# Fitting a nanobody to a transcriptional regulator from Ligilactobacillus agilis

The target is a transcriptional regulator from Ligilactobacillus agilis, possibly just one domain of it. The site is a mostly helical surface that takes in both ends of the chain. The binder is a nanobody, numbered sequentially rather than by an antibody scheme. All structures and binding effects here are computed, not measured, and may be mistaken.

Target sequence: MDAKKTAKNVRDYFNKQYDKDCMLAGTTLKAVRLNGMPATRSYENHNEVAFINAAEAEQRLEWLRQALDLIEDNFKNDDTDYVKLIELAYVQKLRQVDLAQSWGVTRRKLYDLLLSACIILAGAMKQVSGNRINWIA

Starting nanobody: QVQLVESGGGLVQAGGTLKLSCAASGSTSGIDIMAWYRQAPGKQRELVASIFRGVFTDYADSVKGRFTISKDNAENTLYLRMNSLKPEDTAVYYCKAERVTADSDVYYWGQGTQVTVSS

Backbone model:
């Protein structure tokens, strides 16, 4: 496994696609984890491309929800809360210097933790999506 | 420093079963990925199966459904259960351990164990 390239694939999703998926699905990852995926909306203009894009966005957010649940279930006894780290770093996009300070770790240690979190998330996404999402390089 | 020692290889008839072991020792904290690779004579070493943190598994297409990777975290031992063995599975099998770090890829190899599948 190329850990750095895998982590780049994970970051690229959150930087380039995640906000689009939330907008198309009309929800956020946090809301989906708390309340489930909202009901499918009817598109007034009958735009088939927009409907398909929304369905795909909903599916990716649902896989993300499942992946984060899987991580919590398998790493709940770990010293590192990987789900919280992913949310703070990649969903809320806190500056890494601020995150390292709040977690009481060096920036180098934070980078190692984020690298591990990305690898964990890539593995979980591959599993829950049945290989349809594969960020592992 | 991590040392990996494979065992459980041998000669088996086609359709048979083997279980490989890889005992890890030394500074094993922080190992994130363990894997089995194999190398047939005249071929490049290829990935067979990997496991991340004892949880998330991945398999080469050629072994999927026949081989099962697992890890015993208490004994720090990686396993490969090989069912329905074929002559094409004949190779030296290597254990690999990787530590995910910011600096560089840190990985360790075992010495290998021979698996020979006769027709």
């Amino acid at each position: 496994m190329d850990a750095k390239k895998t982590a780049k694939n994970v970051r690229d999703y959150f930087n380039k696609q995640y906000d689009k998926d939330c907008m198309l699905a009309g929800t956020t990852l946090k809301a989906v984890r708390l309340n489930g995926m909202p009901a499918t909306r009817s598109y007034e203009n009958h735009n088939e491309v927009a409907f398909i894009n929304a369905a795909e966005a909903e599916q990716r957010l649902e896989w993300l929800r499942q992946a984060l649940d899987l991580i919590e279930d398998n790493f709940k006894n770990d010293d590192t809360d990987y789900v919280k780290l992913i949310e703070l770093a990649y969903v809320q996009k806190l500056r890494q210097v601020d995150l390292a300070q709040s977690w009481g770790v060096t920036r180098r240690k934070l980078y190692d933790l984020l690298l591990s979190a990305c690898i964990i998330l890539a593995g979980a996404m591959k599993q829950v999506s049945g290989n349809r999402i594969n960020w592992i390089a | 420093q991590v040392q990996l020692v494979e065992s459980g290889g041998g000669l088996v008839q086609a359709g048979g079963t083997l279980k490989l072991s890889c005992a890890a020792s030394g500074s094993t904290s922080g190992i994130d990925i363990m894997a089995w690779y194999r190398q047939a004579p005249g071929k490049q070493r290829e990935l067979v199966a990997s496991i991340f943190r004892g949880v998330f598994t991945d398999y080469a297409d050629s072994v999927k459904g026949r081989f099962t990777i697992s890890k015993d975290n208490a004994e720090n031992t990686l396993y490969l259960r090989m069912n329905s063995l074929k002559p094409e599975d004949t190779a030296v099998y290597y254990c690999k351990a990787e530590r995910v770090t910011a600096d560089s890829d840190v990985y360790y190899w075992g010495q290998g164990t021979q698996v020979t599948v006769s027709s």

On the target, L70, F75, L115, I119 and I120 form a hydrophobic patch, with charged residues such as R108, D112 and K126 around it. The nanobody approaches with all three of its binding loops, CDR1, CDR2 and CDR3. Each mutant is made from the best design so far, called the reference, and compared with it.

## 1. V to F at position 100

Changing V to F at position 100, in CDR3, leaves computed binding about the same. The valine rests against the target's A3 and L115. The larger ring keeps A3 and reaches M1 and I119 in place of L115, while the binder's R53 loses its salt bridge to target D78. Gains and losses may simply cancel, and the starting design remains the reference.

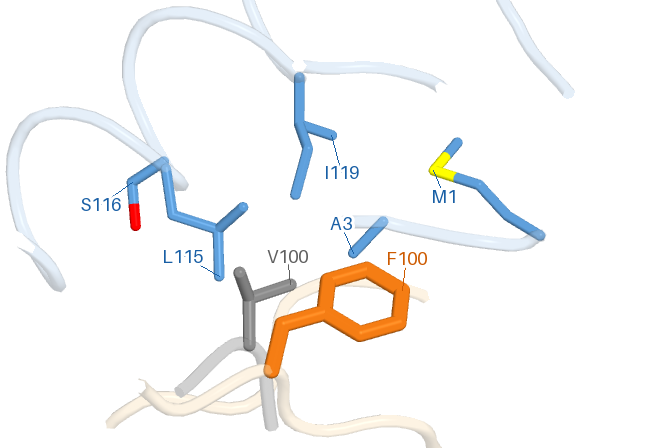
V to F at position 100, with the old side chain in gray, the new one in orange, and target M1, A3, L115, S116 and I119 in blue. Each close-up shows one of several predicted models, with close polar atoms joined by dashes; the discussion ignores those that don't recur across predictions.

## 2. F to W at position 56

With F to W at position 56, in CDR2, computed binding hardly moves. The phenylalanine lies across target L70, F75, I120, G123 and A124. Tryptophan covers the same residues, and its indole adds a hydrogen bond to the backbone of I120. There is evidently room for the bigger ring, but the bond brings no clear benefit, so F56 stays.

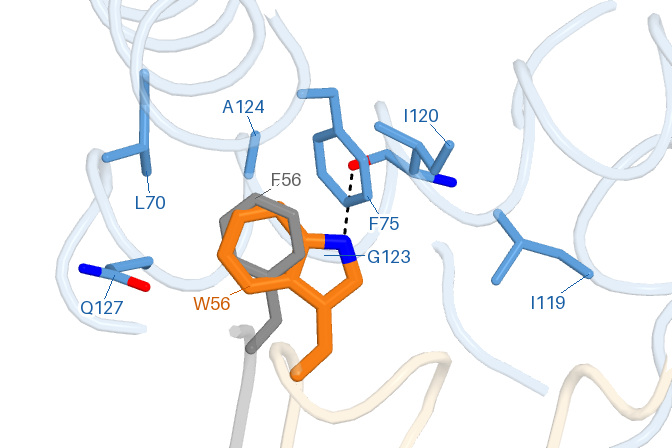
F to W at position 56, shown with target L70, F75, I120, G123 and A124.

## 3. T to G at position 101

Replacing T with G at position 101, in CDR3, makes no real difference to computed binding. Both residues only graze target D112 and L115, so the threonine probably has little to lose. The binder's nearby D103 gives up its salt bridge to target R108 without an obvious penalty. The reference is unchanged.

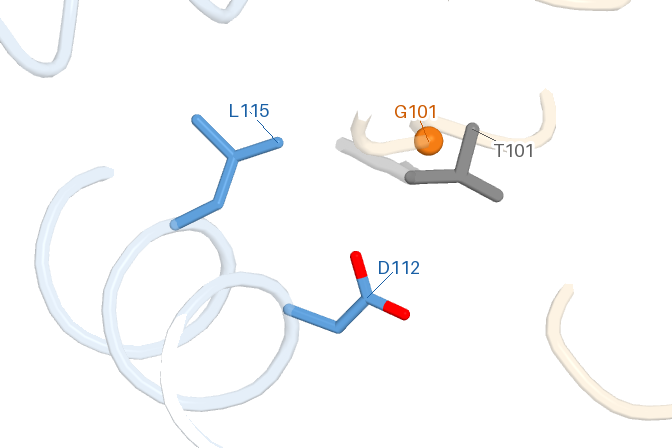
T to G at position 101, beside target D112 and L115.

## 4. F to T at position 56

Computed binding holds level when F becomes T at position 56. The ring's broad hydrophobic contact disappears, and threonine merely brushes target M1, I119, G123 and I136. Binder R53 and V55 also lose touch with target F75 and N74, respectively.

Elsewhere, binder S50 gains a hydrogen bond to the backbone of target M1, F52 meets target S116, and D58 meets target I136. The nanobody seems to settle differently and make up the loss. The mutation is not kept.

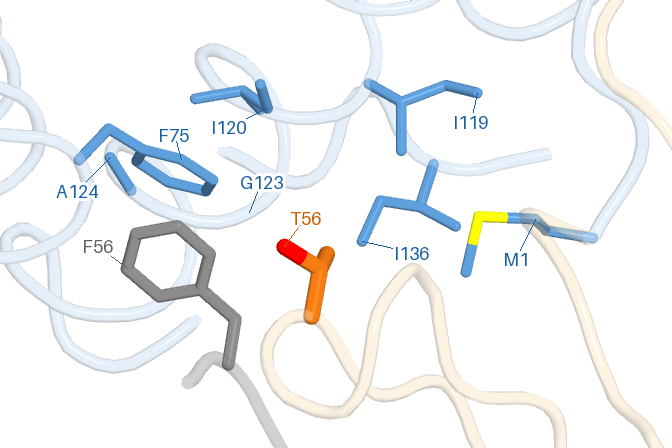
F to T at position 56, among target M1, F75, I119, I120, G123, A124 and I136.

## 5. R to M at position 53

R to M at position 53, in CDR2, gives much the same computed binding. The arginine leans on target F75, forms a salt bridge with D78 and hydrogen-bonds to Y82. Methionine drops the polar interactions, keeps F75 and adds I120. Either the new hydrophobic contact compensates, or those polar bonds are worth little, as is common where water competes for them. The reference stands.

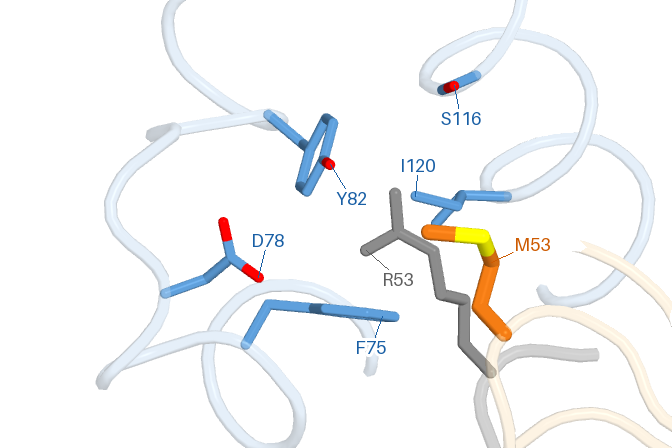
R to M at position 53, with target F75, D78, Y82 and I120.

## 6. V to S at position 55

On changing V to S at position 55, in CDR2, computed binding goes down sharply. The valine sits snugly against target N74 and F75. The serine mutant cannot be placed reliably on the target, so its contacts cannot be read. A small hydroxyl group is plausibly a poor substitute for a branched hydrocarbon next to an aromatic ring. V55 is retained.

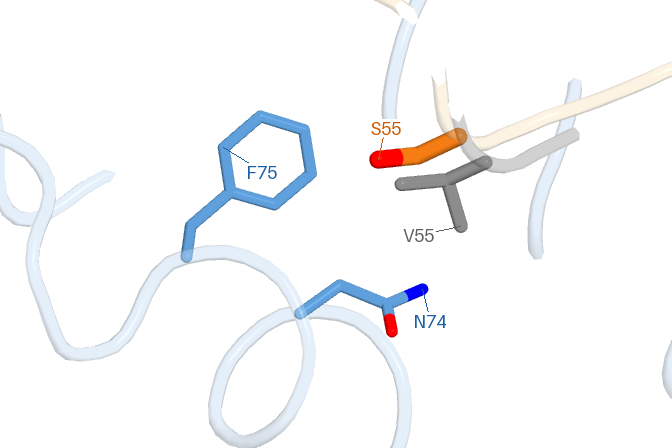
V to S at position 55, near target N74 and F75.

## 7. T to S at position 101

T to S at position 101 leaves computed binding essentially flat. Serine, like threonine and glycine, makes only glancing contact with target D112 and L115. Neither the methyl nor the hydroxyl of threonine appears to matter much here, and the starting design is still the reference.

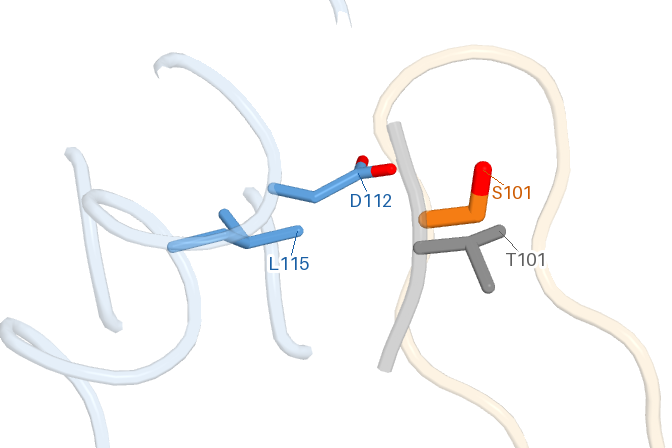
T to S at position 101, alongside target D112 and L115.

## 8. R to G at position 53

With R to G at position 53, computed binding goes up. The arginine's bonds to target D78 and Y82 vanish, and glycine only skims F75 and I120. The gains appear in CDR1, where binder D32 now hydrogen-bonds to target S116 and I33 reaches target I119.

Methionine also lost those polar bonds, without improving anything, so the benefit probably comes from glycine itself. Its small size or flexible backbone may let the neighboring loop sit closer. This mutant becomes the reference.

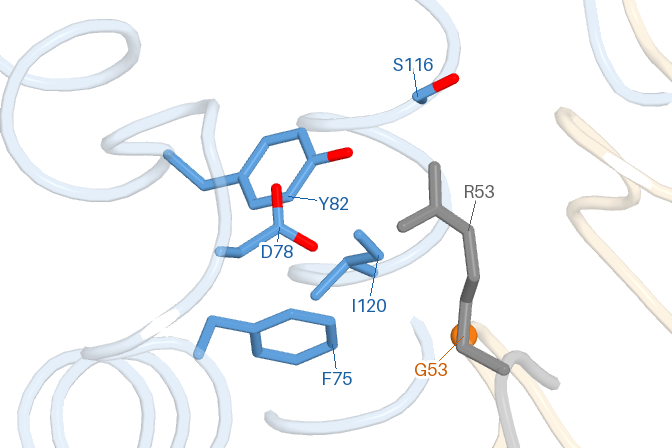
R to G at position 53, shown with target F75, D78, Y82, S116 and I120.

## 9. D to A at position 58

Computed binding goes down when D becomes A at position 58, in CDR2. The aspartate both lies against target K126 and forms a salt bridge with it. Alanine still touches the lysine but cannot pair with its charge, which suggests that this salt bridge does contribute. D58 stays.

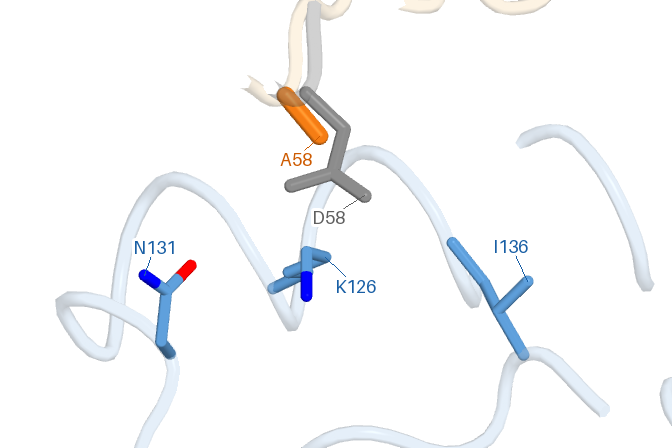
D to A at position 58, facing target K126, N131 and I136.

## 10. V to F at position 100, with G53 present

V to F at position 100, made this time on the G53 reference, sends computed binding up. Here the valine contacts target A3, L115 and I119, and the phenylalanine trades L115 for M1. Binder D32 also comes against target I119, although A102 loses a backbone hydrogen bond to target K4.

The same mutation was neutral in the starting design. One reading is that G53 seats the nanobody so that the ring fits better, and another is that R53 no longer has a salt bridge to lose. The new reference carries G53 and F100.

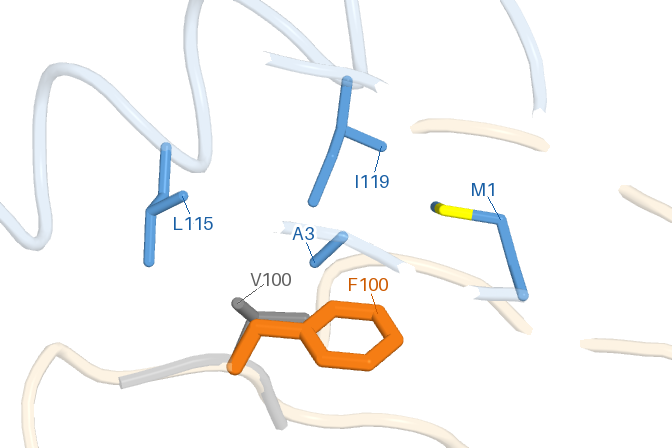
V to F at position 100 in the G53 design, with target M1, A3, L115 and I119.

## 11. F to W at position 100

Going from F to W at position 100 makes computed binding fall steeply. Phenylalanine fits among target M1, A3 and I119, whereas the tryptophan mutant yields no trustworthy arrangement of the complex. The indole may be too bulky for this space, though there are no contacts to confirm it. F100 is kept.

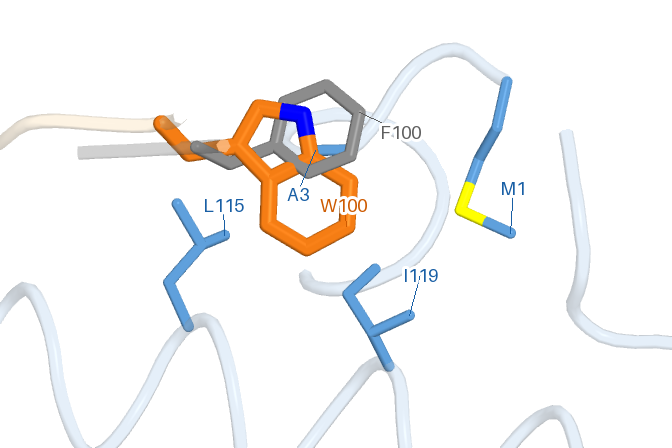
F to W at position 100, by target M1, A3, L115 and I119.

## 12. D to S at position 32

After D to S at position 32, in CDR1, computed binding goes down. The aspartate hydrogen-bonds to target S116 and rests against I119. Serine preserves the I119 contact but loses the bond, probably because it is shorter and a weaker acceptor than a carboxylate. The reference keeps D32.

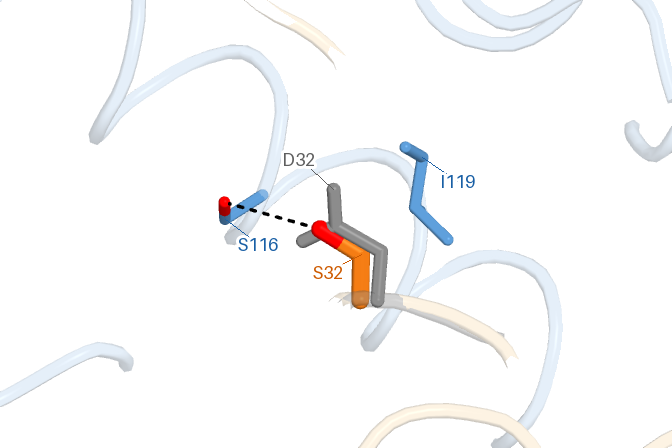
D to S at position 32, next to target S116 and I119.

## 13. G to A at position 53

G to A at position 53 brings computed binding down by a wide margin. The added methyl makes fuller contact with target F75 and I120, and binder F52 picks up target M1. However, binder D32 leaves target I119, F52 leaves target G123, and T57 loses a backbone hydrogen bond to target Q127.

So small an addition having such scattered effects fits the idea that the loop needs glycine's lack of bulk or its backbone freedom to sit this way. G53 remains.

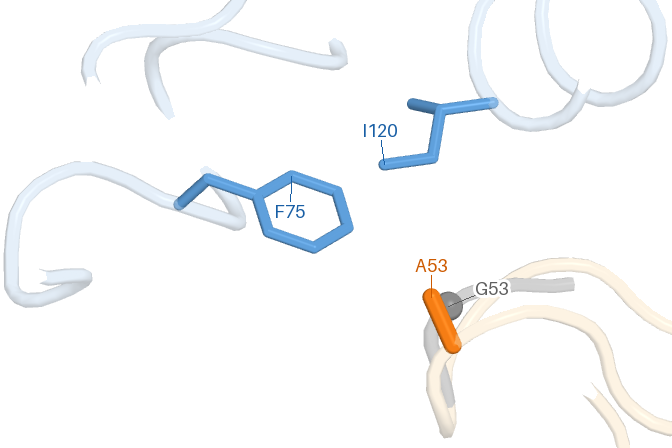
G to A at position 53, against target F75 and I120.

## 14. F to D at position 100

Computed binding drops with F to D at position 100. Aspartate holds on to target A3 but gives up M1 and I119, and binder E98 loses its hydrogen bond to the backbone of M1. In return, target K4 gains a salt bridge with binder D105 and a backbone hydrogen bond with T101, while binder D32 presses closer to target S116. These apparently do not repay swapping a ring for a charge in hydrophobic surroundings, and the reference is unchanged.

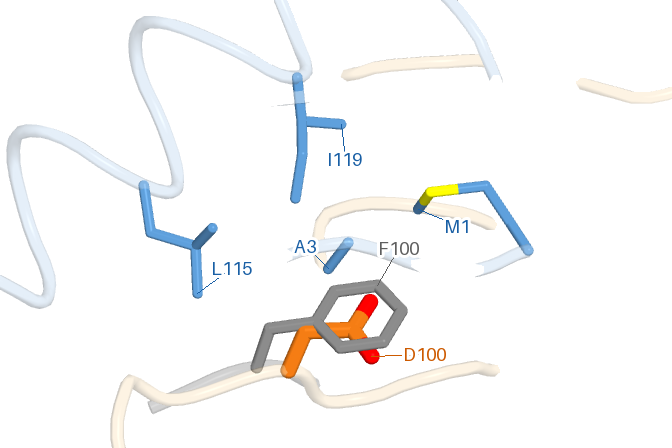
F to D at position 100, shown with target M1, A3, L115 and I119.

## 15. F to I at position 52

With F to I at position 52, in CDR2, computed binding goes up substantially. The phenylalanine spans target I119, G123 and I136, while isoleucine settles onto I119 and I120. Binder F56 shifts from target I120 to Q127, and A102 regains its backbone hydrogen bond to target K4. Binder T57 loses its bond to Q127, and D58 lies less closely along target K126 but keeps the salt bridge.

A compact, branched side chain may nest against the target's isoleucines better than a flat ring, though the contacts alone do not explain the size of the gain. This mutant becomes the reference.

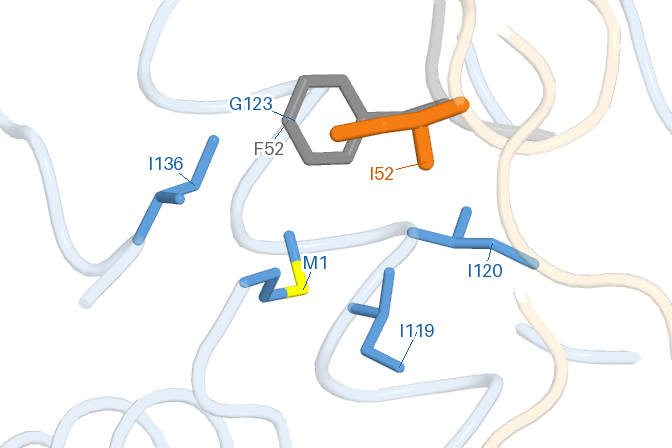
F to I at position 52, among target M1, I119, I120, G123 and I136.

## What this target wants from a binder

The best design carries F to I at position 52, R to G at position 53 and V to F at position 100. Its computed binding is far above the start, and its interface is modelled with confidence.

Final nanobody: QVQLVESGGGLVQAGGTLKLSCAASGSTSGIDIMAWYRQAPGKQRELVASIIGGVFTDYADSVKGRFTISKDNAENTLYLRMNSLKPEDTAVYYCKAERFTADSDVYYWGQGTQVTVSS

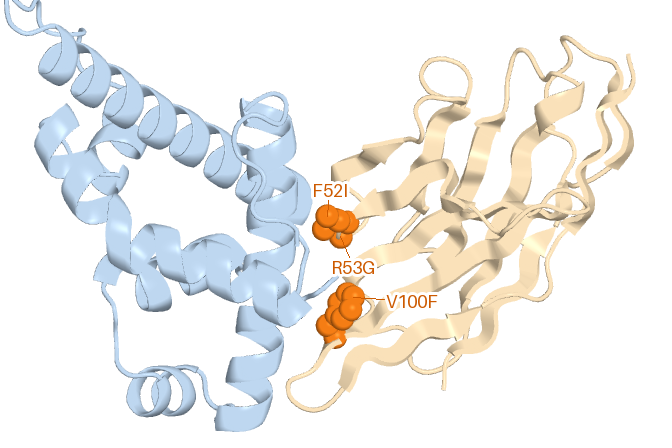
The final complex, with the target in pale blue, the nanobody in pale orange and the side chains that differ from the start as orange spheres.

The predictions favor well-fitted hydrophobic side chains around target I119, which binder I33, I52 and F100 all contact. Position 52 does better with isoleucine than phenylalanine, and position 55 prefers valine to serine against target F75. Glycine is favored at position 53, and with it in place, phenylalanine at position 100.

Among the polar contacts, the predictions favor aspartates at positions 32 and 58, paired with target S116 and K126. Positions 56 and 101 look tolerant, though they were varied only in the starting design. The mutations predicted to cost binding, and so to avoid, are alanine at 53, serine at 55, tryptophan or aspartate at 100, and trimming away either of those favored aspartates.